# Shaping a minibinder against AcuB

Target, the gammaproteobacterial acetoin utilization protein AcuB (possibly a single domain): MKIEKIMTKEIVSVQMDNTLAHVKQLFENHKFHHLLVIENKKLVGILSDRDFLKAISPNIDTAMESIKDVASLNKRVHQIMSRKLVTLHPNNGLFSAIQTFNKHRVSCIPVVTSDNQAVGILSWRDVFTYIETKQLEKLLAQ

Starting binder, 75 residues: MSELERLNAVMDSLEFDPVLLETVRAIYRAVGRREFLRRLRRGDDGSEEVAEFFRRALRALGDHLERRARRALAQ

The predicted pose of the binder on its target:
Amino acid sequence: MKIEKIMTKEIVSVQMDNTLAHVKQLFENHKFHHLLVIENKKLVGILSDRDFLKAISPNIDTAMESIKDVASLNKRVHQIMSRKLVTLHPNNGLFSAIQTFNKHRVSCIPVVTSDNQAVGILSWRDVFTYIETKQLEKLLAQ
Amino acid sequence: MSELERLNAVMDSLEFDPVLLETVRAIYRAVGRREFLRRLRRGDDGSEEVAEFFRRALRALGDHLERRARRALAQ
């Protein structure tokens, strides 16, 4: 069974020169936990909400916030993004995906074509949600 | 073809529907059915506790599927 059938196809991305202020708004306005960094239609990096939070001052949006704290939002995506990309191809199978999750201890994996264009993202939540959905379908068909 | 490539090819050919119940049982045995369903439906709260819980579930899933593939190769 190919991962393209279970992956999330809606991709929210940023560019390398976008600011962390822009990233902050994307994470606040959406419930996803990762952003793909795309330049010229090609995947160049990935940024998690945890990586973002580690890169900014913990005083942001608190009573302790100062001008220096806000300046941390002027950092650029390329300064904090992960460049060591673990990826899958849409034609990869479910087992290859599970081995990749376990080997690299990642929560999500970009799905890219052979030409390195991002076509989706696969999370372990996608995998477990698919399994639970298929279990329920089997029970109802009995 | 390497052993890893052979194993992955077998795994990608397995009929997921026939192994579904065993797969689900492997996950439930490792982390508990009630807790698994509750946390999956509530979503990720970003805590290390929730992340580690699902890492255990994912490892159990991977180990189970690997055992199935190795049995199929031995036939």
């Amino acid at each position: 069974m190919k991962i393209e059938k279970i992956m999330t196809k809606e991709i929210v991305s940023v560019q390398m020169d976008n600011t962390l202020a822009h990233v902050k708004q994307l994470f606040e306005n959406h419930k996803f936990h990762h952003l793909l960094v795309i330049e010229n239609k090609k995947l160049v990096g990935i940024l998690s909400d945890r990586d973002f939070l580690k890169a900014i001052s913990p005083n942001i949006d608190t009573a302790m916030e100062s001008i220096k704290d806000v300046a941390s939002l002027n950092k650029r995506v390329h300064q904090i993004m992960s460049r060591k990309l673990v990826t899958l191809h849409p034609n990869n199978g479910l087992f290859s995906a599970i081995q990749t999750f376990n080997k690299h201890r990642v929560s999500c994996i970009p799905v890219v074509t052979s030409d390195n264009q991002a076509v989706g993202i696969l999370s372990w939540r996608d995998v477990f949600t698919y399994i639970e959905t298929k279990q329920l379908e089997k029970l109802l068909a009995q | 073809m390497s052993e890893l490539e052979r194993l992955n090819a077998v795994m990608d050919s397995l009929e997921f529907d026939p192994v579904l119940l065993e797969t689900v049982r492997a996950i439930y045995r490792a982390v508990g059915r009630r807790e698994f369903l509750r946390r999956l439906r509530r979503g990720d709260d970003g805590s290390e506790e929730v992340a580690e819980f699902f890492r255990r579930a994912l490892r159990a899933l991977g180990d189970h599927l690997e055992r199935r593939a190795r049995r199929a190769l031995a036939q």

The site is mostly helical. It includes the target's hydrophobic Phe95, Ile98, Phe101, Trp124, Phe128 and Ile131, bordered by charged residues such as Arg50, Arg105, Glu132 and Lys138. All structures and binding effects here are computed, not measured.

Each candidate carries swaps in the binder and is compared with the reference, the best design so far.

## Helix 4 and the loop after helix 1

Candidate 1: what do p.Ala57Leu and p.Leu58Tyr do in helix 4?

Result: Predicted affinity falls sharply. Ala57 originally rests against target Phe128, and Leu58 against target Phe101, Trp124 and Phe128. The candidate has no reliable modelled placement, possibly because larger side chains crowd this aromatic patch.

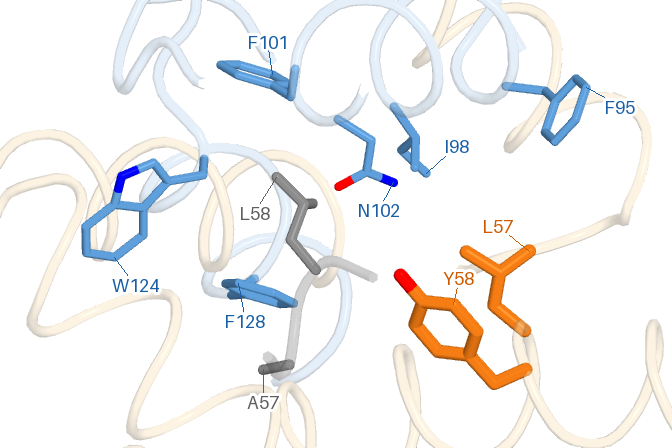
Swaps p.Leu58Tyr and p.Ala57Leu, overlaid on the earlier complex near target Phe101, Trp124 and Phe128, with old side chains gray, new ones orange and target residues blue. The close-ups each come from a single predicted structure, whose polar contacts are dashed; some don't hold up in repeat predictions, and the text doesn't count them.

Candidate 2: how does the binder fare with p.Leu20Asp and p.Gly62Asp?

Result: It greatly underperforms in silico. Loop residue Leu20 lies against target Lys134, Gln135 and Lys138, while Gly62 in helix 4 skims target Phe95, Ile98 and Asn102. No convincing complex forms; a charge beside those hydrophobic residues may be costly.

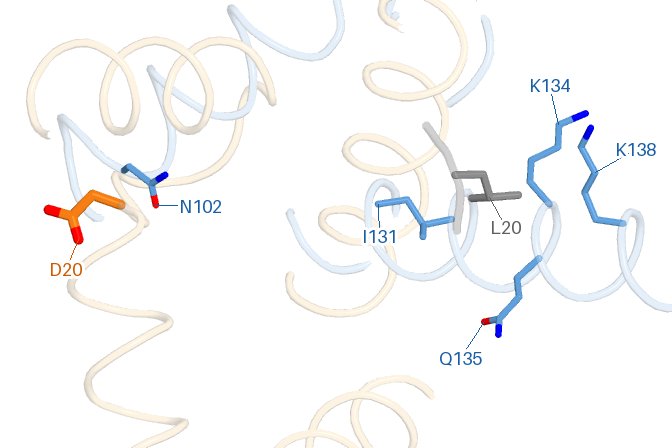
Swap p.Leu20Asp, overlaid on the earlier complex near target Lys134, Gln135 and Lys138.

Candidate 3: what follows from two aromatic swaps, p.Asn8Phe and p.Leu20Tyr?

Result: The pair is predicted to be strongly deleterious. Asn8 in helix 1 only grazes target Phe95, Ser96 and Gln99. Either ring might fit poorly, but the complex is too uncertain to tell.

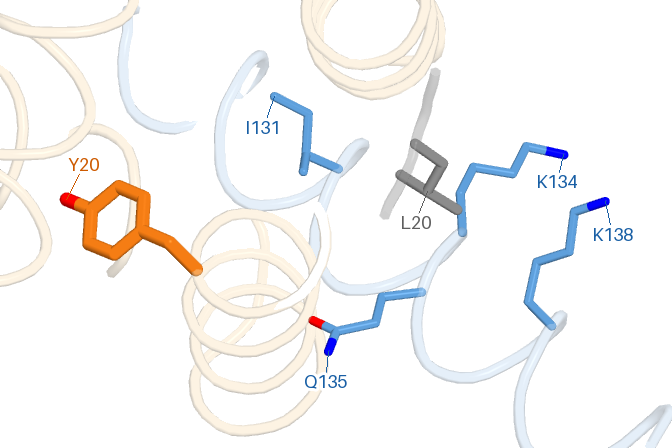
Swap p.Leu20Tyr, overlaid on the earlier complex near target Ile131, Lys134 and Gln135.

Candidate 4: what about p.Leu20Met with p.Glu66Asn?

Result: Much weaker binding is predicted. Methionine stays hydrophobic, while asparagine shortens a helix 4 side chain that leans on target Phe95. No dependable arrangement emerges, and the old contacts do not explain so large a drop.

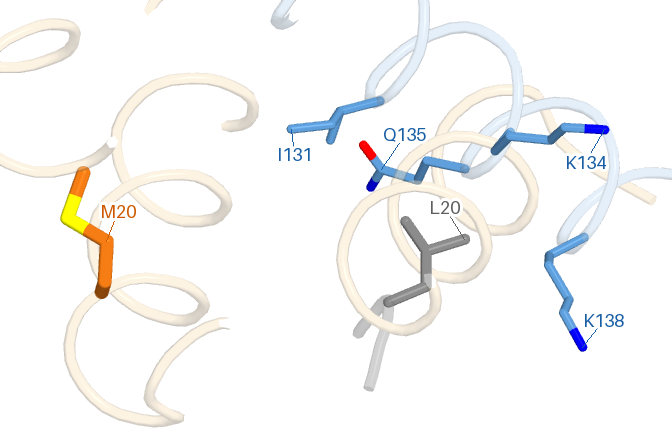
Swap p.Leu20Met, overlaid on the earlier complex near target Lys134, Gln135 and Lys138.

Candidate 5: what is the effect of p.Asn8Trp and p.Arg55Gln?

Result: They are expected to hurt badly. Arg55 in helix 4 touches target Arg105 despite their shared charge. Glutamine should ease that repulsion, yet no credible complex appears. An aromatic residue at binder position 8 is again a suspect, though never tested alone.

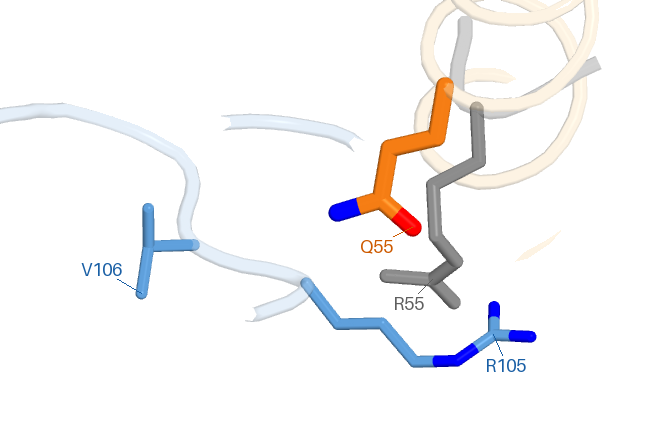
Swap p.Arg55Gln near target Arg105 and Val106.

## The central helices and their loop

Candidate 6: how do p.Tyr28Asp and p.Asp44Arg compare with the reference?

Result: The candidate is predicted to bind more weakly. Tyr28 in helix 2 hydrogen-bonds to target Gln135, and loop residue Asp44 touches target His33. After the swaps the binder shifts: Asp28 meets target Phe128 and forms a salt bridge with target Arg125, while Arg44 finds no lasting partner. The new bridge apparently cannot offset the rearrangement.

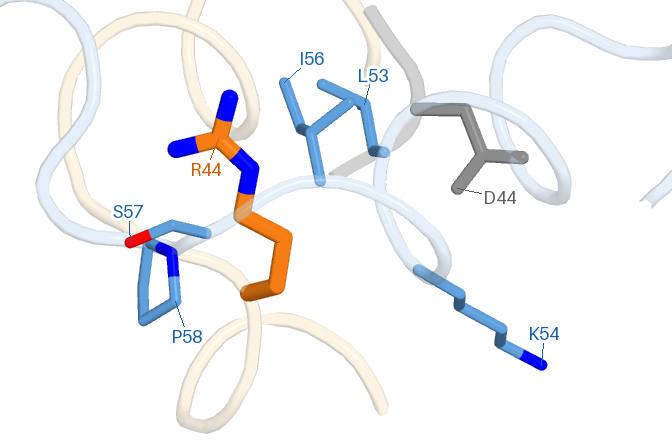
Swap p.Asp44Arg, with the old binder overlaid on the new placement near target Lys54, Ile56 and Ser57.

Candidate 7: what happens with p.Asp44Asn and p.Phe54Arg?

Result: Predicted affinity falls steeply. Phe54 in helix 4 nestles against target Trp124 and Phe128, and the candidate has no trustworthy placement. Putting a charge in this aromatic cluster seems likelier to matter than neutralizing the loop.

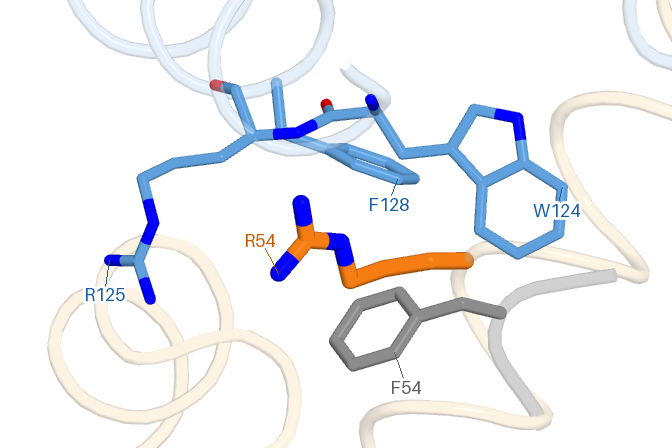
Swap p.Phe54Arg near target Trp124, Arg125 and Phe128.

Candidate 8: where do p.Ile27Glu and p.Phe54Met lead?

Result: This candidate underperforms heavily in silico. Ile27 in helix 2 and Phe54 both cover target Phe128, and the altered complex is unresolved. Losing the ring, adding a charge, or both may spoil that hydrophobic cover.

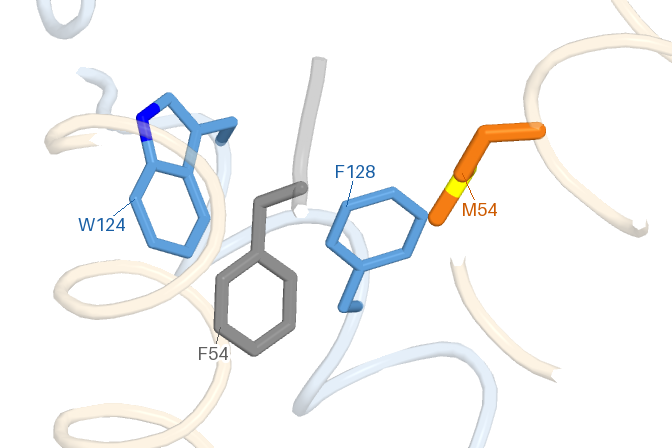
Swap p.Phe54Met, overlaid on the earlier complex near target Trp124 and Phe128.

Candidate 9: how does p.Leu20Lys fare alongside p.Leu37Asn?

Result: Binding is predicted to be far weaker. Leu37 in helix 3 lies against target Glu132, and Leu20 beside two target lysines. With no settled complex, charge repulsion and lost hydrophobic contact both remain possible causes.

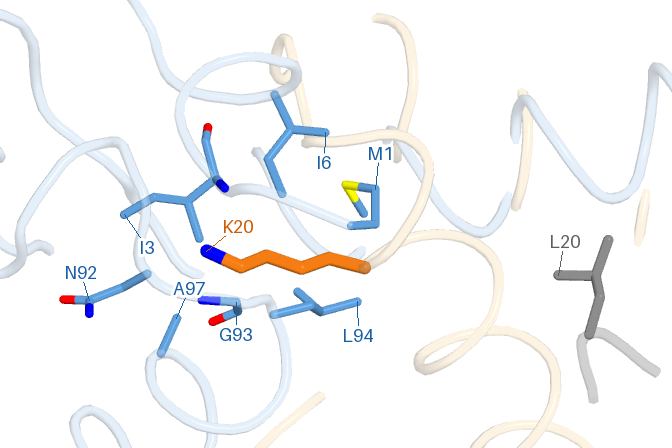
Swap p.Leu20Lys, overlaid on the earlier complex, with target Met1, Gly93 and Leu94 among the residues drawn.

Candidate 10: what do p.Val50Thr and p.Ala51Glu do in helix 4?

Result: Predicted affinity rises, and this becomes the reference. Neither original residue holds a steady target contact. Now Thr50 brushes target Trp124, Glu51 forms a salt bridge with target Arg50, and the binder's Glu52 gains one with target Arg105. Charge pairing along this basic edge plausibly explains the gain.

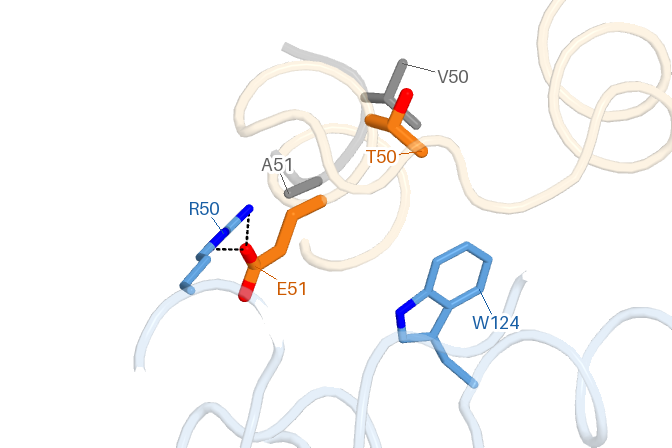
Swaps p.Ala51Glu and p.Val50Thr near target Arg50 and Trp124.

## Around the target's Phe95 and Phe128

Candidate 11: what comes of p.Asn8Asp, p.Leu20Asp and p.Ser47Asp?

Result: The trio outperforms the reference in silico and replaces it. Where Asn8 grazed target Gln99, Asp8 hydrogen-bonds to target Asn92 and Ser96 and to the backbone of Gly93 and Ser96. A carboxylate suits such exposed groups at the start of a helix. Asp20 retains only faint contact, but the binder's Asp17 gains a salt bridge with target Lys138. Asp47, like the loop serine before it, just reaches target Arg50.

No swap can be credited alone. Since Asp20 is accommodated here, suspicion in candidate 2 moves toward Asp62.

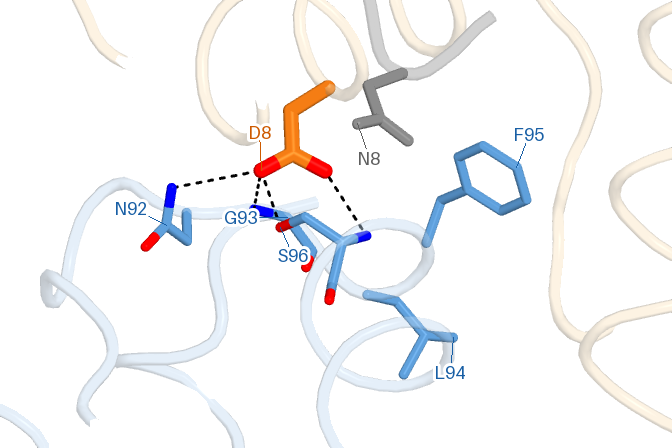
Swap p.Asn8Asp, with the old binder overlaid on the new placement near target Asn92, Gly93 and Ser96.

Candidate 12: what is expected of p.Ile27Val and p.Leu40Asn?

Result: They are expected to hurt. Both original residues cover target Phe128. Val27 hardly reaches it, and Asn40 in helix 3 leaves it, keeping a backbone hydrogen bond to target Arg125 and adding a bond to target Glu132. That polar gain seems insufficient to replace hydrophobic cover.

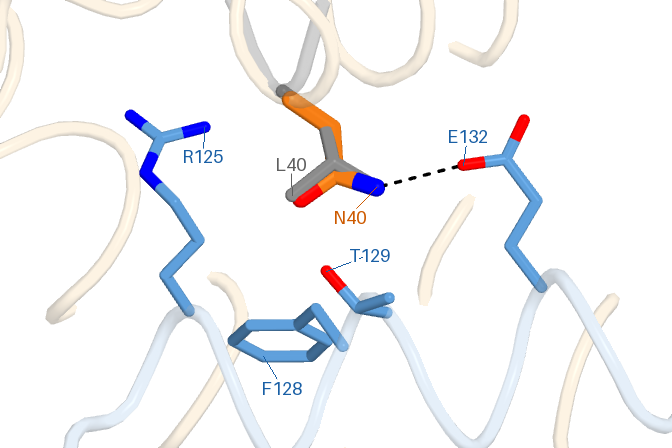
Swap p.Leu40Asn near target Arg125, Phe128 and Glu132.

Candidate 13: how do p.Asp12Arg and p.Tyr28Pro affect the complex?

Result: The pair is predicted to be deleterious. Asp12 in helix 1 hydrogen-bonds to the backbone of target Met1. Arg12 touches target Gly93 instead, and the binder's Asp8 loses its hold there. Pro28 drops a faint contact with target Glu132 and may also strain helix 2.

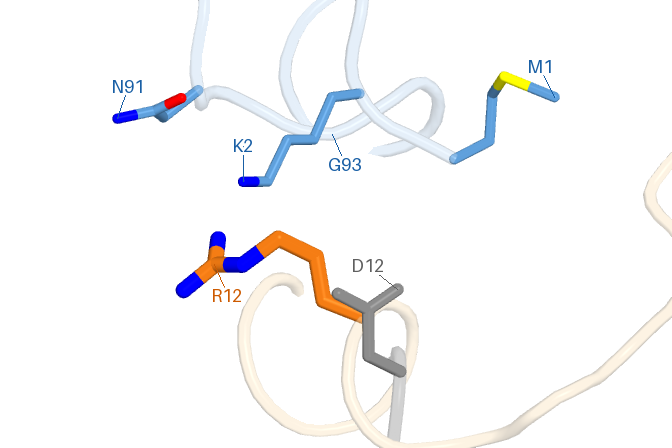
Swap p.Asp12Arg near target Met1, Lys2 and Gly93.

Candidate 14: what about the conservative p.Asp8Glu and p.Leu58Met?

Result: Together they are predicted to be neutral, so the reference stays. Glu8 gives up the aspartate's hydrogen bonds and leans on target Phe95. Flexible Met58 keeps the leucine's aromatic neighbours and extends to target Ile98 and Val127. A loss and a gain may cancel.

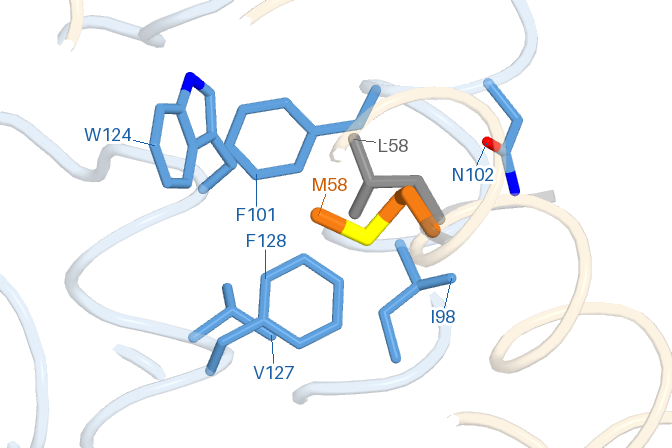
Swap p.Leu58Met among target Ile98, Phe101, Trp124, Val127 and Phe128.

Candidate 15: what do p.Leu40Trp and p.Ala69Leu bring?

Result: The candidate is predicted to bind more tightly and becomes the reference. Trp40 keeps the leucine's contact with target Phe128, spreads across target Arg125 and Thr129, and hydrogen-bonds to target Glu132. Its indole offers both a broad surface and a polar donor. In helix 4, Leu69 reaches target Phe95, where alanine had no steady contact. Either swap may contribute.

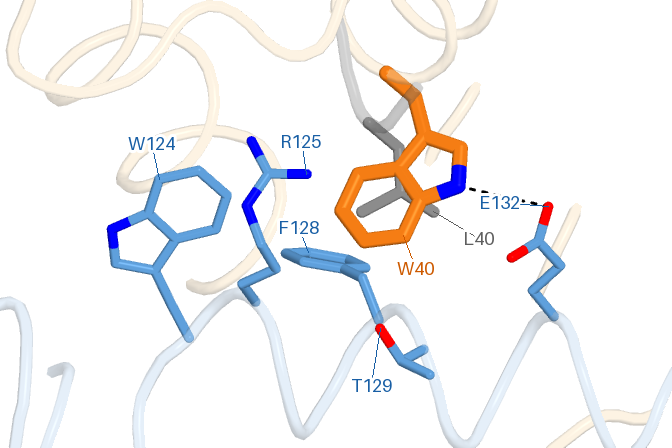
Swap p.Leu40Trp near target Arg125, Phe128, Thr129 and Glu132.

Candidate 16: what follows from p.Asp8Thr, p.Asp44Gly and p.Glu51Leu?

Result: Predicted affinity falls markedly. Thr8 touches target Phe95 and Ser96 without the aspartate's hydrogen bonds. Leu51 still meets target Trp124 but loses the hydrogen bond that Glu51 makes to it in the current reference. Position 44 stays peripheral. Removing three acids beside a partly basic site may add to the cost.

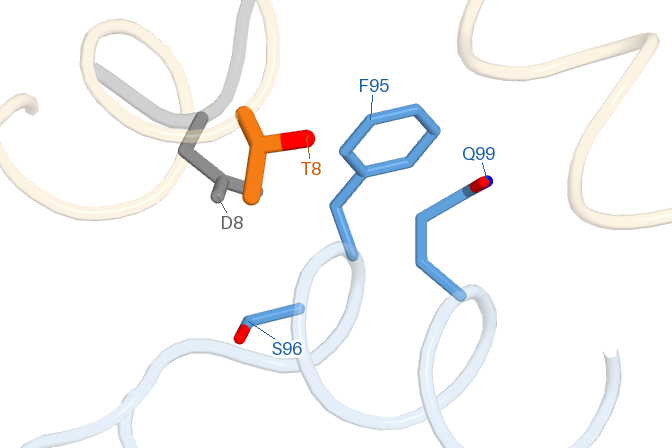
Swap p.Asp8Thr, with the old binder overlaid on the new placement near target Phe95, Ser96 and Gln99.

Candidate 17: how does helix 4 respond to p.Glu51Gln, p.Leu61His and p.Leu69Val?

Result: The combination is predicted to be strongly deleterious. Gln51 loses target Trp124 and only skims target Arg50 and Ser107. His61 keeps the leucine's neighbours, target Ile98 and Ile131, but its polar ring probably suits them less. The shorter Val69 no longer holds target Phe95.

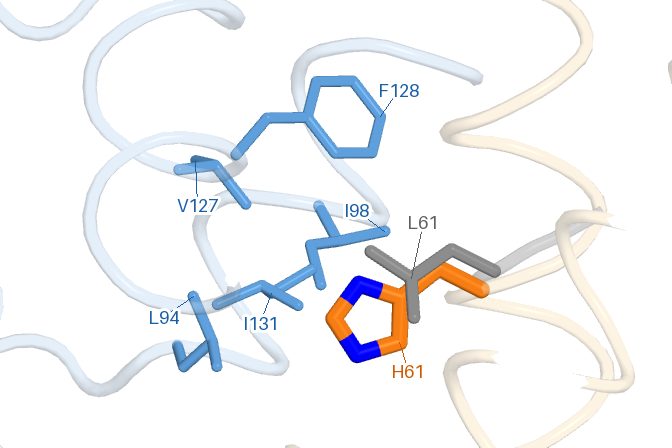
Swap p.Leu61His near target Ile98, Phe128 and Ile131.

## The whole interface

Candidate 15 is the best overall, with a confidently modelled interface and much tighter predicted binding than the start. It carries p.Asn8Asp, p.Leu20Asp, p.Leu40Trp, p.Ser47Asp, p.Val50Thr, p.Ala51Glu and p.Ala69Leu.

Final binder: MSELERLDAVMDSLEFDPVDLETVRAIYRAVGRREFLRRWRRGDDGDEETEEFFRRALRALGDHLERRLRRALAQ

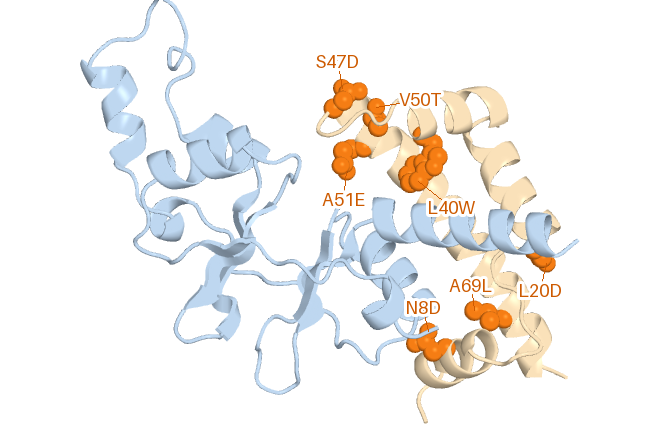
The final complex, with the target pale blue, the binder pale orange and side chains that differ from the start as orange spheres.

The predictions favor hydrophobic cover over the target's core. Binder Phe36, Trp40, Phe54, Ala57 and Leu58 surround target Phe128, and Leu61 meets target Ile98 and Ile131. Binder Leu4, Leu7, Met11, Leu65 and Leu69 enclose target Phe95.

At the rim, they favor acids: binder Asp8 at target Ser96, Asp12 at target Met1, Glu51 at target Trp124, and Asp17, Asp45 and Glu52 opposite target Lys138, Arg125 and Arg105, respectively.

They disfavor combinations that shrink the hydrophobic cover or make it polar, replace Phe54, enlarge binder positions 57 and 58 together, put a ring at position 8, or strip several rim acids. Because every candidate combines swaps, these preferences for individual positions remain inferences.